A binder aimed at a helical surface has to bury greasy side chains without stranding charged and polar ones away from water. This site on serine acetyltransferase, from Bacillota, mixes both kinds: aromatic and aliphatic residues lie among lysines, an arginine and small polar groups. The binder is a helical miniprotein of 87 residues.

Target sequence: MENTRKIYFKSKKKFLKYALLKEHEWYLYCFQKKLRAEENASNIFSKFIYRLSKNRLGSKLGIYIPAGVFDEGLHIWHYGNIVVNAESRVGKNCMLHGDNCIGNNGKTEGCPIIGDNVDVGTGAKVLGPIRIANGVKIGAGAVVVKNCLTENATIVGIPGKEIRRK

Starting binder: SEAFEKLLDFLSEFLMAAEKSPDGKEISEKAMAWVIVTVIGGFDEKKAKKLEKEIAKLVKKINPKFAKEMKKLRKDLREFVKEMRKN

Folding the sequences together gives this model.
């Protein structure tokens, strides 16, 4: 089970400070707490209430993340223009840096299946029925529309292409 | 509205804390029954008011401040559902 507070705050002292000051990380923590509450709800009524509360905060932050897409350890670094399709699946410890789209490509059916420990740079999009291996780093602004099956690879550009460091 | 959004936030936080207790689970069950008799069923106001009293009693046991806020909104929720059912 995820410890959302530890993802967003290194210490209890920082948690209390950011809760008081209503800092950026406080709102991200609140959003993810509601997301996980929706996923783990014990009954339909509670689930519906958590969904509504999550979606209303999300609309203010520019975040649309359905329950059941992200495995444990999601870390959202910045809110703003994050849109995820419910049919997408993303593994553990994903990092989203903001201005991201994970969903269909508008032409073919299906949404991305993304592995563990993937870092989605600011402005990056992952689109269509594609697979992304574990540990892949997606560079800022990249538009990924093809499979990347090489673990720990780096993808950059439009269209996104795996790079080799030599 | 802003008042509705604050109610949702309060209810969400309350349920997250309360669901770990038997009283909180009972609140959720009775809230679902309320939805059945007002939204899904034929709008049984008598049963709805009874369930609201039972919920309020349980909420007051856990969080008296929140119970007071809910009391102010109970009638508004019933009337919202009644208006919604007209179309």
């Amino acid at each position: 089970m995820e410890n959302t507070r530890k993802i967003y705050f290194k210490s209890k002292k920082k948690f209390l400070k950011y809760a008081l000051l209503k800092e950026h990380e406080w709102y991200l923590y609140c959003f993810q707490k509601k997301l996980r509450a929706e996923e783990n709800a014990s009954n339909i009524f509670s689930k519906f209430i958590y969904r509504l509360s999550k979606n209303r905060l999300g609309s203010k932050l520019g975040i649309y993340i359905p329950a059941g897409v992200f495995d444990e350890g999601l870390h959202i670094w910045h809110y703003g223009n994050i849109v995820v399709n419910a049919e997408s699946r993303v593994g553990k410890n994903c990092m989203l840096h903001g201005d991201n789209c994970i969903g269909n490509n508008g032409k073919t059916e299906g949404c991305p299946i993304i592995g563990d420990n993937v870092d989605v740079g600011t402005g990056a999009k992952v689109l269509g029925p594609i697979r992304i291996a574990n540990g892949v780093k997606i560079g800022a602004g990249a538009v990924v529309v093809k499979n990347c099956l090489t673990e720990n690879a780096t993808i950059v550009g439009i269209p996104g292409k795996e790079i080799r460091r030599k | 509205s802003e008042a509705f959004e604050k109610l949702l936030d309060f209810l969400s936080e309350f349920l997250m804390a309360a669901e770990k207790s038997p009283d909180g689970k009972e609140i959720s069950e009775k809230a679902m029954a309320w939805v059945i008799v007002t939204v899904i069923g034929g709008f049984d106001e008598k049963k709805a008011k009874k369930l609201e009293k039972e919920i309020a009693k349980l909420v007051k046991k856990i969080n008296p401040k929140f119970a007071k806020e809910m009391k102010k909104l109970r009638k508004d929720l019933r009337e919202f559902v009644k208006e919604m059912r007209k179309n």

All structures and binding outcomes here come from a model, and none has been measured. Changes always refer to the binder. Each design is made from, and compared with, the best one so far, called the working design. At first this is the starting binder, which the model cannot place on the target with confidence.

## Design 1: E5M/E13D/E19P/M32L

Three glutamates in helix 1 and a methionine in helix 2 are replaced, none with a known contact. Computed binding goes down, and the binder's position stays uncertain. Proline lacks the amide hydrogen that helices use for hydrogen bonding, so P19 may be a liability, but its effect cannot be separated from the rest.

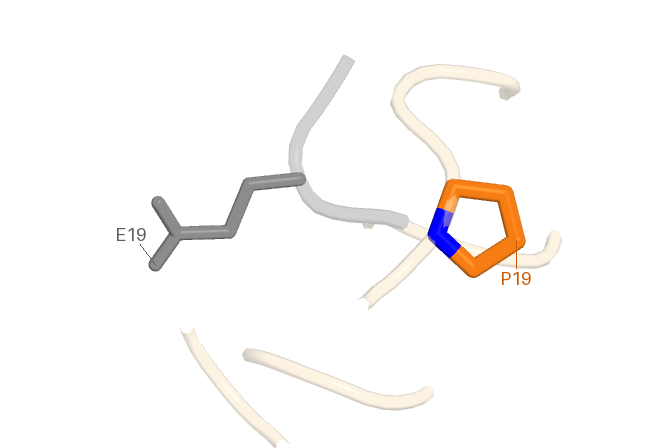
E19P, with the old binder laid onto the new pose and no target residue near enough to draw; close-ups show old side chains in gray, new ones in orange and target residues in blue. Dashes in these pictures mark polar contacts in a single prediction; the text goes by what most predictions agree on, which may be fewer bonds.

## Design 2: E19Y

The binder's E19, whose partners are unknown, trades its carboxylate for an aromatic ring. The result is a drop in computed binding. Tyrosine offers more surface to bury, yet no reliable interface forms, so contacts cannot explain the loss.

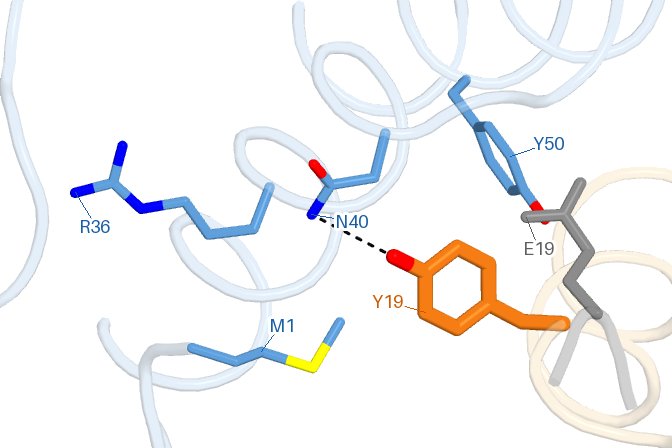
E19Y near the target's M1, R36, N40 and Y50, with the old binder laid onto the new pose.

## Design 3: E5N/L11F/E13A/L15I

Helix 1 gives up two negative charges and has two leucines reshaped, all at positions without established contacts. Computed binding falls, again with no dependable pose. Asparagine and the beta-branched isoleucine suit a helix less well than the residues they replace, which could contribute.

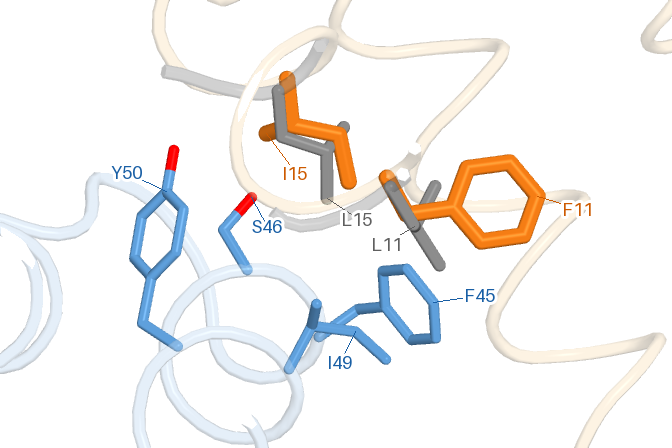
L15I and L11F beside the target's F45, S46, I49 and Y50.

## Design 4: L8Y/L11F/E13R/M32K

Two leucines become aromatic, while positions 13 and 32 become positive. What the old residues touch is unknown. Here computed binding goes down, and the placement remains doubtful. Added positive charge may sit poorly against a target rich in lysine and arginine, though the larger rings could equally be responsible.

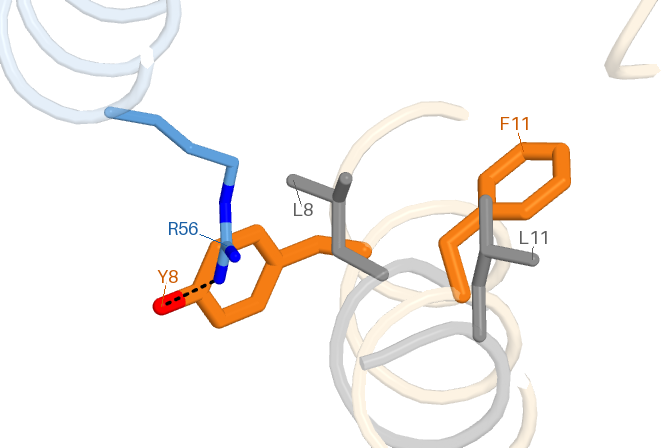
L8Y and L11F with the target's R56, the old binder laid onto the new pose.

## Design 5: L15P/E19Q

In helix 1, L15 becomes proline and E19 becomes its neutral amide, neither having an assigned partner. The pair lowers computed binding and yields no trustworthy pose. A proline within the helix probably distorts it, but the lost charge may matter too.

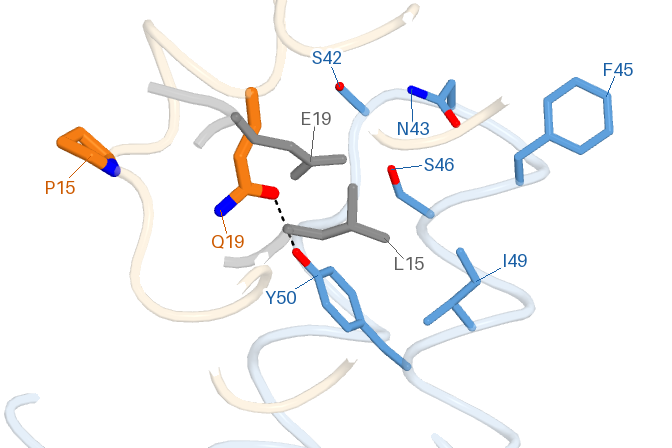
E19Q and L15P near the target's S42, N43, F45, S46, I49 and Y50.

## Design 6: L15A

The binder's L15, with no contact yet defined, is trimmed to a methyl group. Computed binding declines. Alanine is very comfortable in a helix, so the likelier cost is the lost hydrophobic bulk, although the pose is too uncertain to show what that bulk would cover.

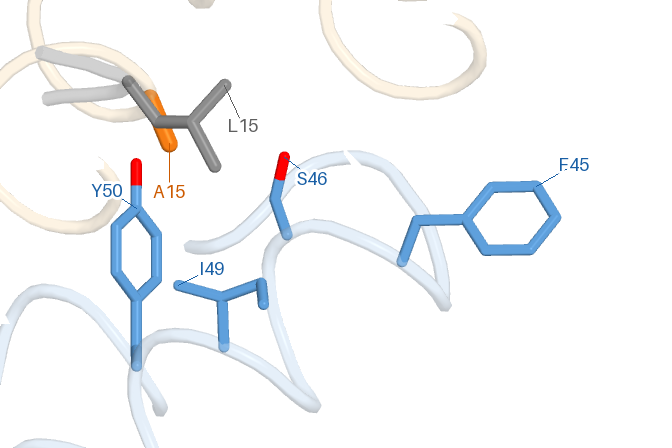
L15A facing the target's F45, S46, I49 and Y50.

## Design 7: L11F/L15H

Two leucines a helical turn apart, both without known partners, are replaced by rings. Down goes computed binding, with no settled interface to inspect. Histidine is more polar than leucine and costlier to bury, which is one possible reason; F11 is another.

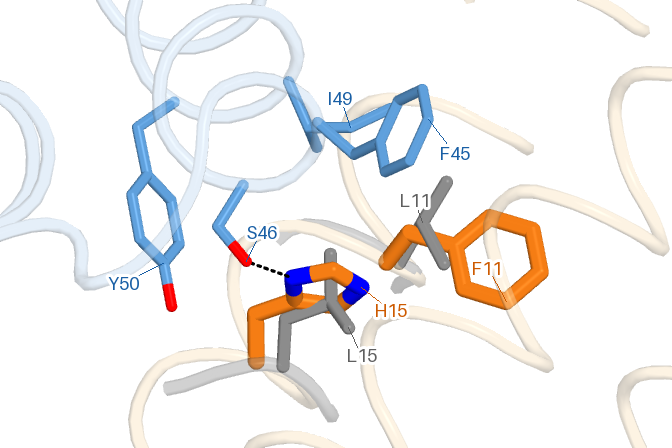
L15H and L11F alongside the target's F45, S46, I49 and Y50.

## Design 8: L11I/S28N

L11 becomes its branched isomer, and S28 in helix 2 grows into an amide. Neither old residue can be tied to the target. Computed binding is lower for this design. The model still finds no convincing placement, leaving the cause open.

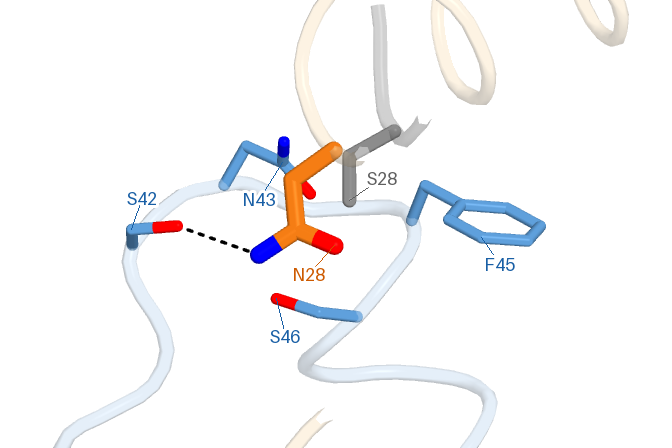
S28N near the target's S42, N43, F45 and S46.

## Design 9: S12E/E19A/S28R/M32R

Helix 1 loses a carboxylate at 19 and gains one at 12, while helix 2 gains two arginines. The original residues have no mapped contacts. Together the changes send computed binding down, and the pose stays unresolved. Three neutral positions now carry charges, which would be expensive to bury without partners.

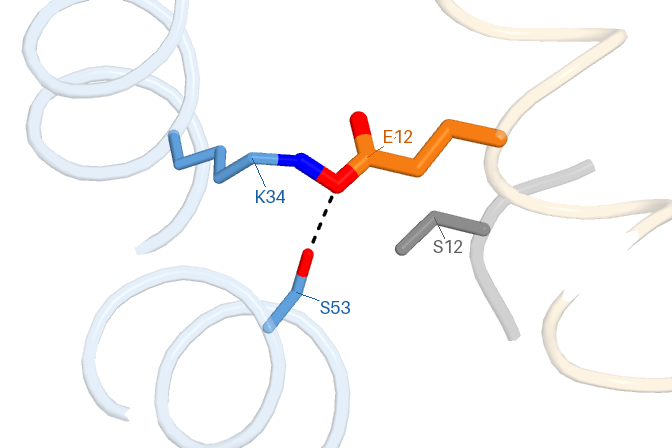
S12E with the target's K34 and S53, the old binder laid onto the new pose.

## Design 10: L11F/E19K

L11 becomes aromatic and the charge at 19 is reversed, at positions whose partners are undetermined. Computed binding drops and no credible pose appears. Every design containing F11 has lost ground, but always with other changes, so the ring cannot be blamed alone.

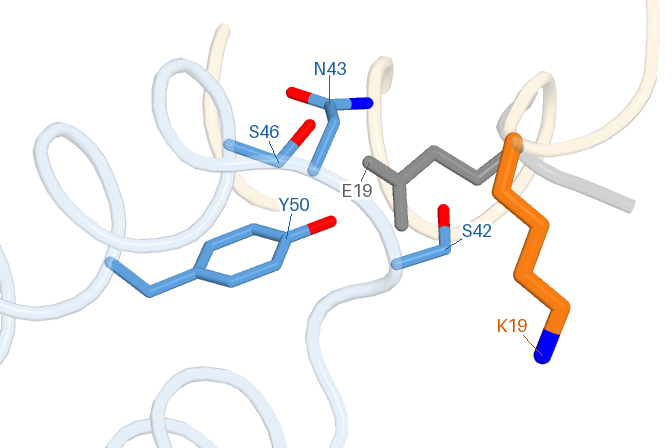
E19K near the target's S42, N43, S46 and Y50.

## Design 11: L11I/S12V/K25Q/F80W

Helix 1 gains two beta-branched residues, helix 2 loses a positive charge, and a ring in helix 4 is enlarged. None of the old residues has a known contact. Computed binding goes up sharply, and this becomes the working design.

The binder now has a definite pose. Its V12 rests against the target's Y50, I11 grazes the target's I49, and Q25 hydrogen-bonds to the target's S42. W80 makes no consistent contact. Replacing a hydroxyl with a hydrophobic group beside an aromatic ring is a plausible source of the gain, but none of these changes is tested alone.

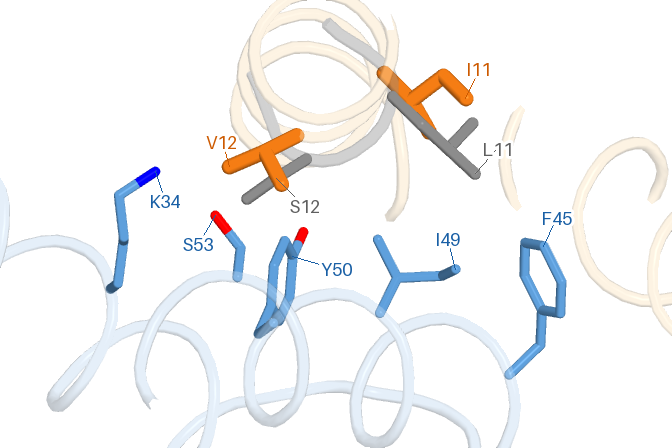
S12V and L11I among the target's K34, F45, I49, Y50 and S53.

## Design 12: L15F

The binder's L15 lies against the target's I49 and Y50, with a backbone hydrogen bond to Y50. With phenylalanine in its place, computed binding rises, and the change is kept.

F15 retains those contacts and also reaches the target's F45, so the ring probably covers more of the hydrophobic patch in this setting. Elsewhere, the binder's D9 gains a hydrogen bond to the target's S53, V12 meets I49, and M32 meets I44.

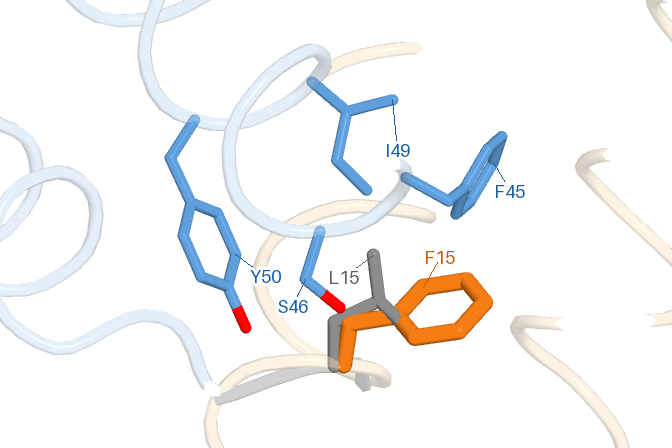
L15F against the target's F45, S46, I49 and Y50.

## Design 13: I11L/F14L/F15L/S28A

Positions 11 and 15 return to leucine, F14 becomes leucine, and S28 loses its hydroxyl. Beforehand, I11 only brushes the target's I49, F14 has no lasting contact, and F15 covers the target's F45, I49 and Y50. S28 hydrogen-bonds to the target's N43 and leans on F45. Computed binding climbs, and all four changes carry forward.

L11 now sits properly against I49. L15 keeps the ring's partners and the backbone hydrogen bond, and adds the target's S46. A28 only skims N43, F45 and S46, while L14 stays out of the interface. The binder's F4 and L8 pick up the target's L52 and I49, respectively. Meanwhile the binder's D9 loses its salt bridge to K34 and its hydrogen bond to S53, and E5 stops packing against R56, though their charges pair. Better hydrophobic fit seems to outweigh the lost polar contacts, with no single change clearly responsible.

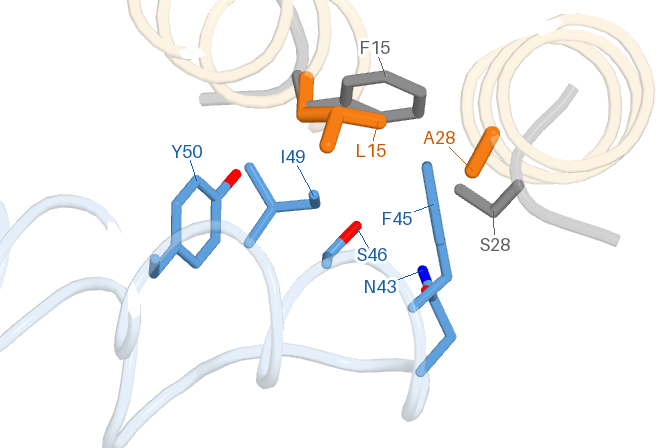
F15L and S28A beside the target's N43, F45, S46, I49 and Y50.

## Design 14: A3E/L8F/E19A/M32R

The binder's A3 has no regular partner, but L8 nestles among the target's I49, L52, S53 and R56. E19 touches and hydrogen-bonds to the target's Y50, and M32 covers the target's F45. Computed binding goes down steeply, and the design is set aside.

The model can no longer place the binder reliably. F8 may crowd its site, A19 cannot make a side-chain hydrogen bond, and R32 brings charge to a hydrophobic contact. Any of these could contribute.

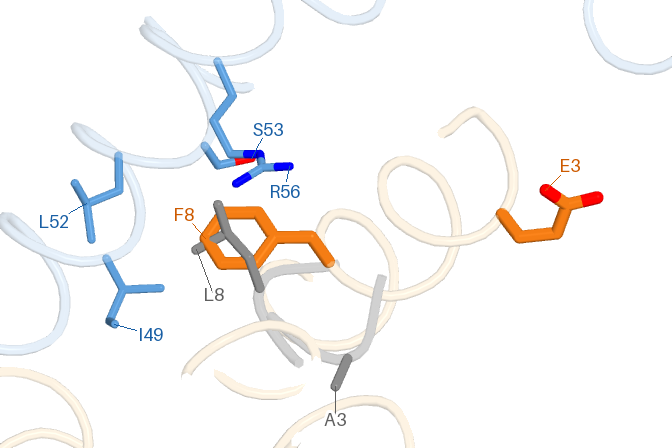
L8F and A3E with the target's I49, L52, S53 and R56.

## Design 15: E5K/L8F/L11M/L15F

The binder's E5 forms a salt bridge with the target's R56, while L8, L11 and L15 all meet the target's I49 along one face of helix 1. Replacing them causes a large fall in computed binding, so the working design stands.

The pose dissolves into uncertainty. K5 would put like charges together, and F8 again accompanies a heavy loss. F15 helped in design 12, so the other changes or its altered surroundings are the likelier explanation.

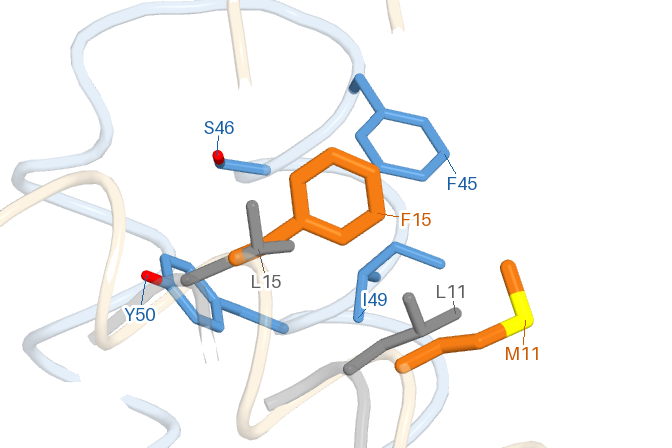
L15F and L11M at the target's F45, S46, I49 and Y50, with the variant laid onto the earlier design's pose.

## Design 16: L15Y

The binder's L15, in contact with the target's F45, S46, I49 and Y50, becomes tyrosine. Computed binding plunges, and leucine stays.

No dependable pose remains. Size alone is an unconvincing reason, since phenylalanine once improved this position. The hydroxyl may be buried without a partner, or the changes in design 13 may have left less room for a ring.

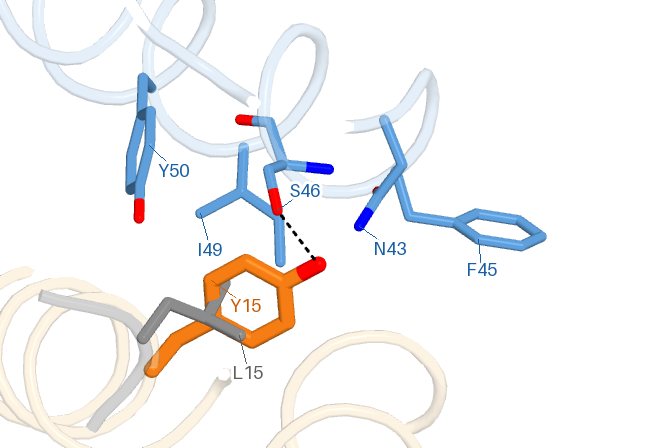
L15Y near the target's N43, F45, S46, I49 and Y50.

## Design 17: M16Y/E19D

The binder's M16 lies against the target's K33 and Y50, with a backbone hydrogen bond to Y50. E19 both touches and hydrogen-bonds to that same tyrosine. Computed binding goes up, and both changes are adopted.

Y16 has the same partners as methionine, while the shorter D19 keeps the hydrogen bond but gives up the packing. The binder's A31 gains the target's F45, and L8 loses I49. The contacts do not clearly explain the gain; a flat ring and a shorter acid may simply fit better around Y50.

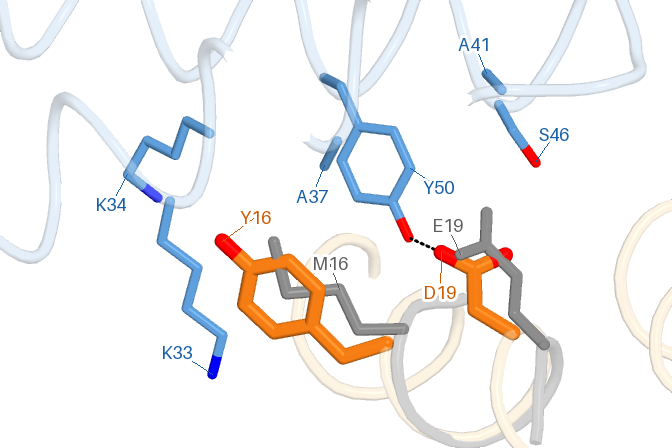
M16Y and E19D among the target's K33, K34, A37, A41, S46 and Y50.

## What the predictions favor

Design 17 is the best overall, with a confidently modelled interface and computed binding far above the start. Its net changes are S12V/F14L/M16Y/E19D/K25Q/S28A/F80W.

Final binder: SEAFEKLLDFLVELLYAADKSPDGQEIAEKAMAWVIVTVIGGFDEKKAKKLEKEIAKLVKKINPKFAKEMKKLRKDLREWVKEMRKN

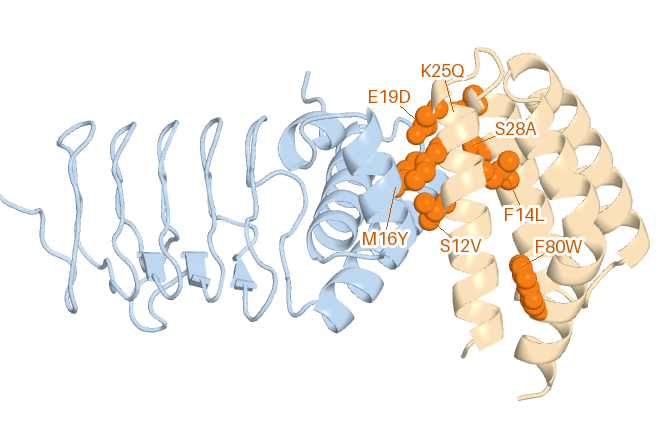
The final complex, with the target pale blue, the binder pale orange, and side chains that differ from the start as orange spheres.

The predictions favor hydrophobic cover for the target's F45, I49, Y50 and L52. Helix 1 supplies leucines at 8, 11 and 15, valine at 12 and tyrosine at 16, while helix 2 surrounds F45 with A31, M32 and V35. Position 15 has the most direct evidence: it takes leucine, or phenylalanine in one setting, whereas alanine and tyrosine each lower computed binding.

Around this core, the favored design has acids with specific partners: E5 pairs with the target's R56, on which the binder's F4 also rests, and D19 hydrogen-bonds to the target's Y50. Every design that removes the acid at 19 fares worse. The predictions also argue against proline in helix 1, aromatic rings at 8, and positive charge at 5 or 32, though these appear only in combined changes and the warnings are correspondingly tentative.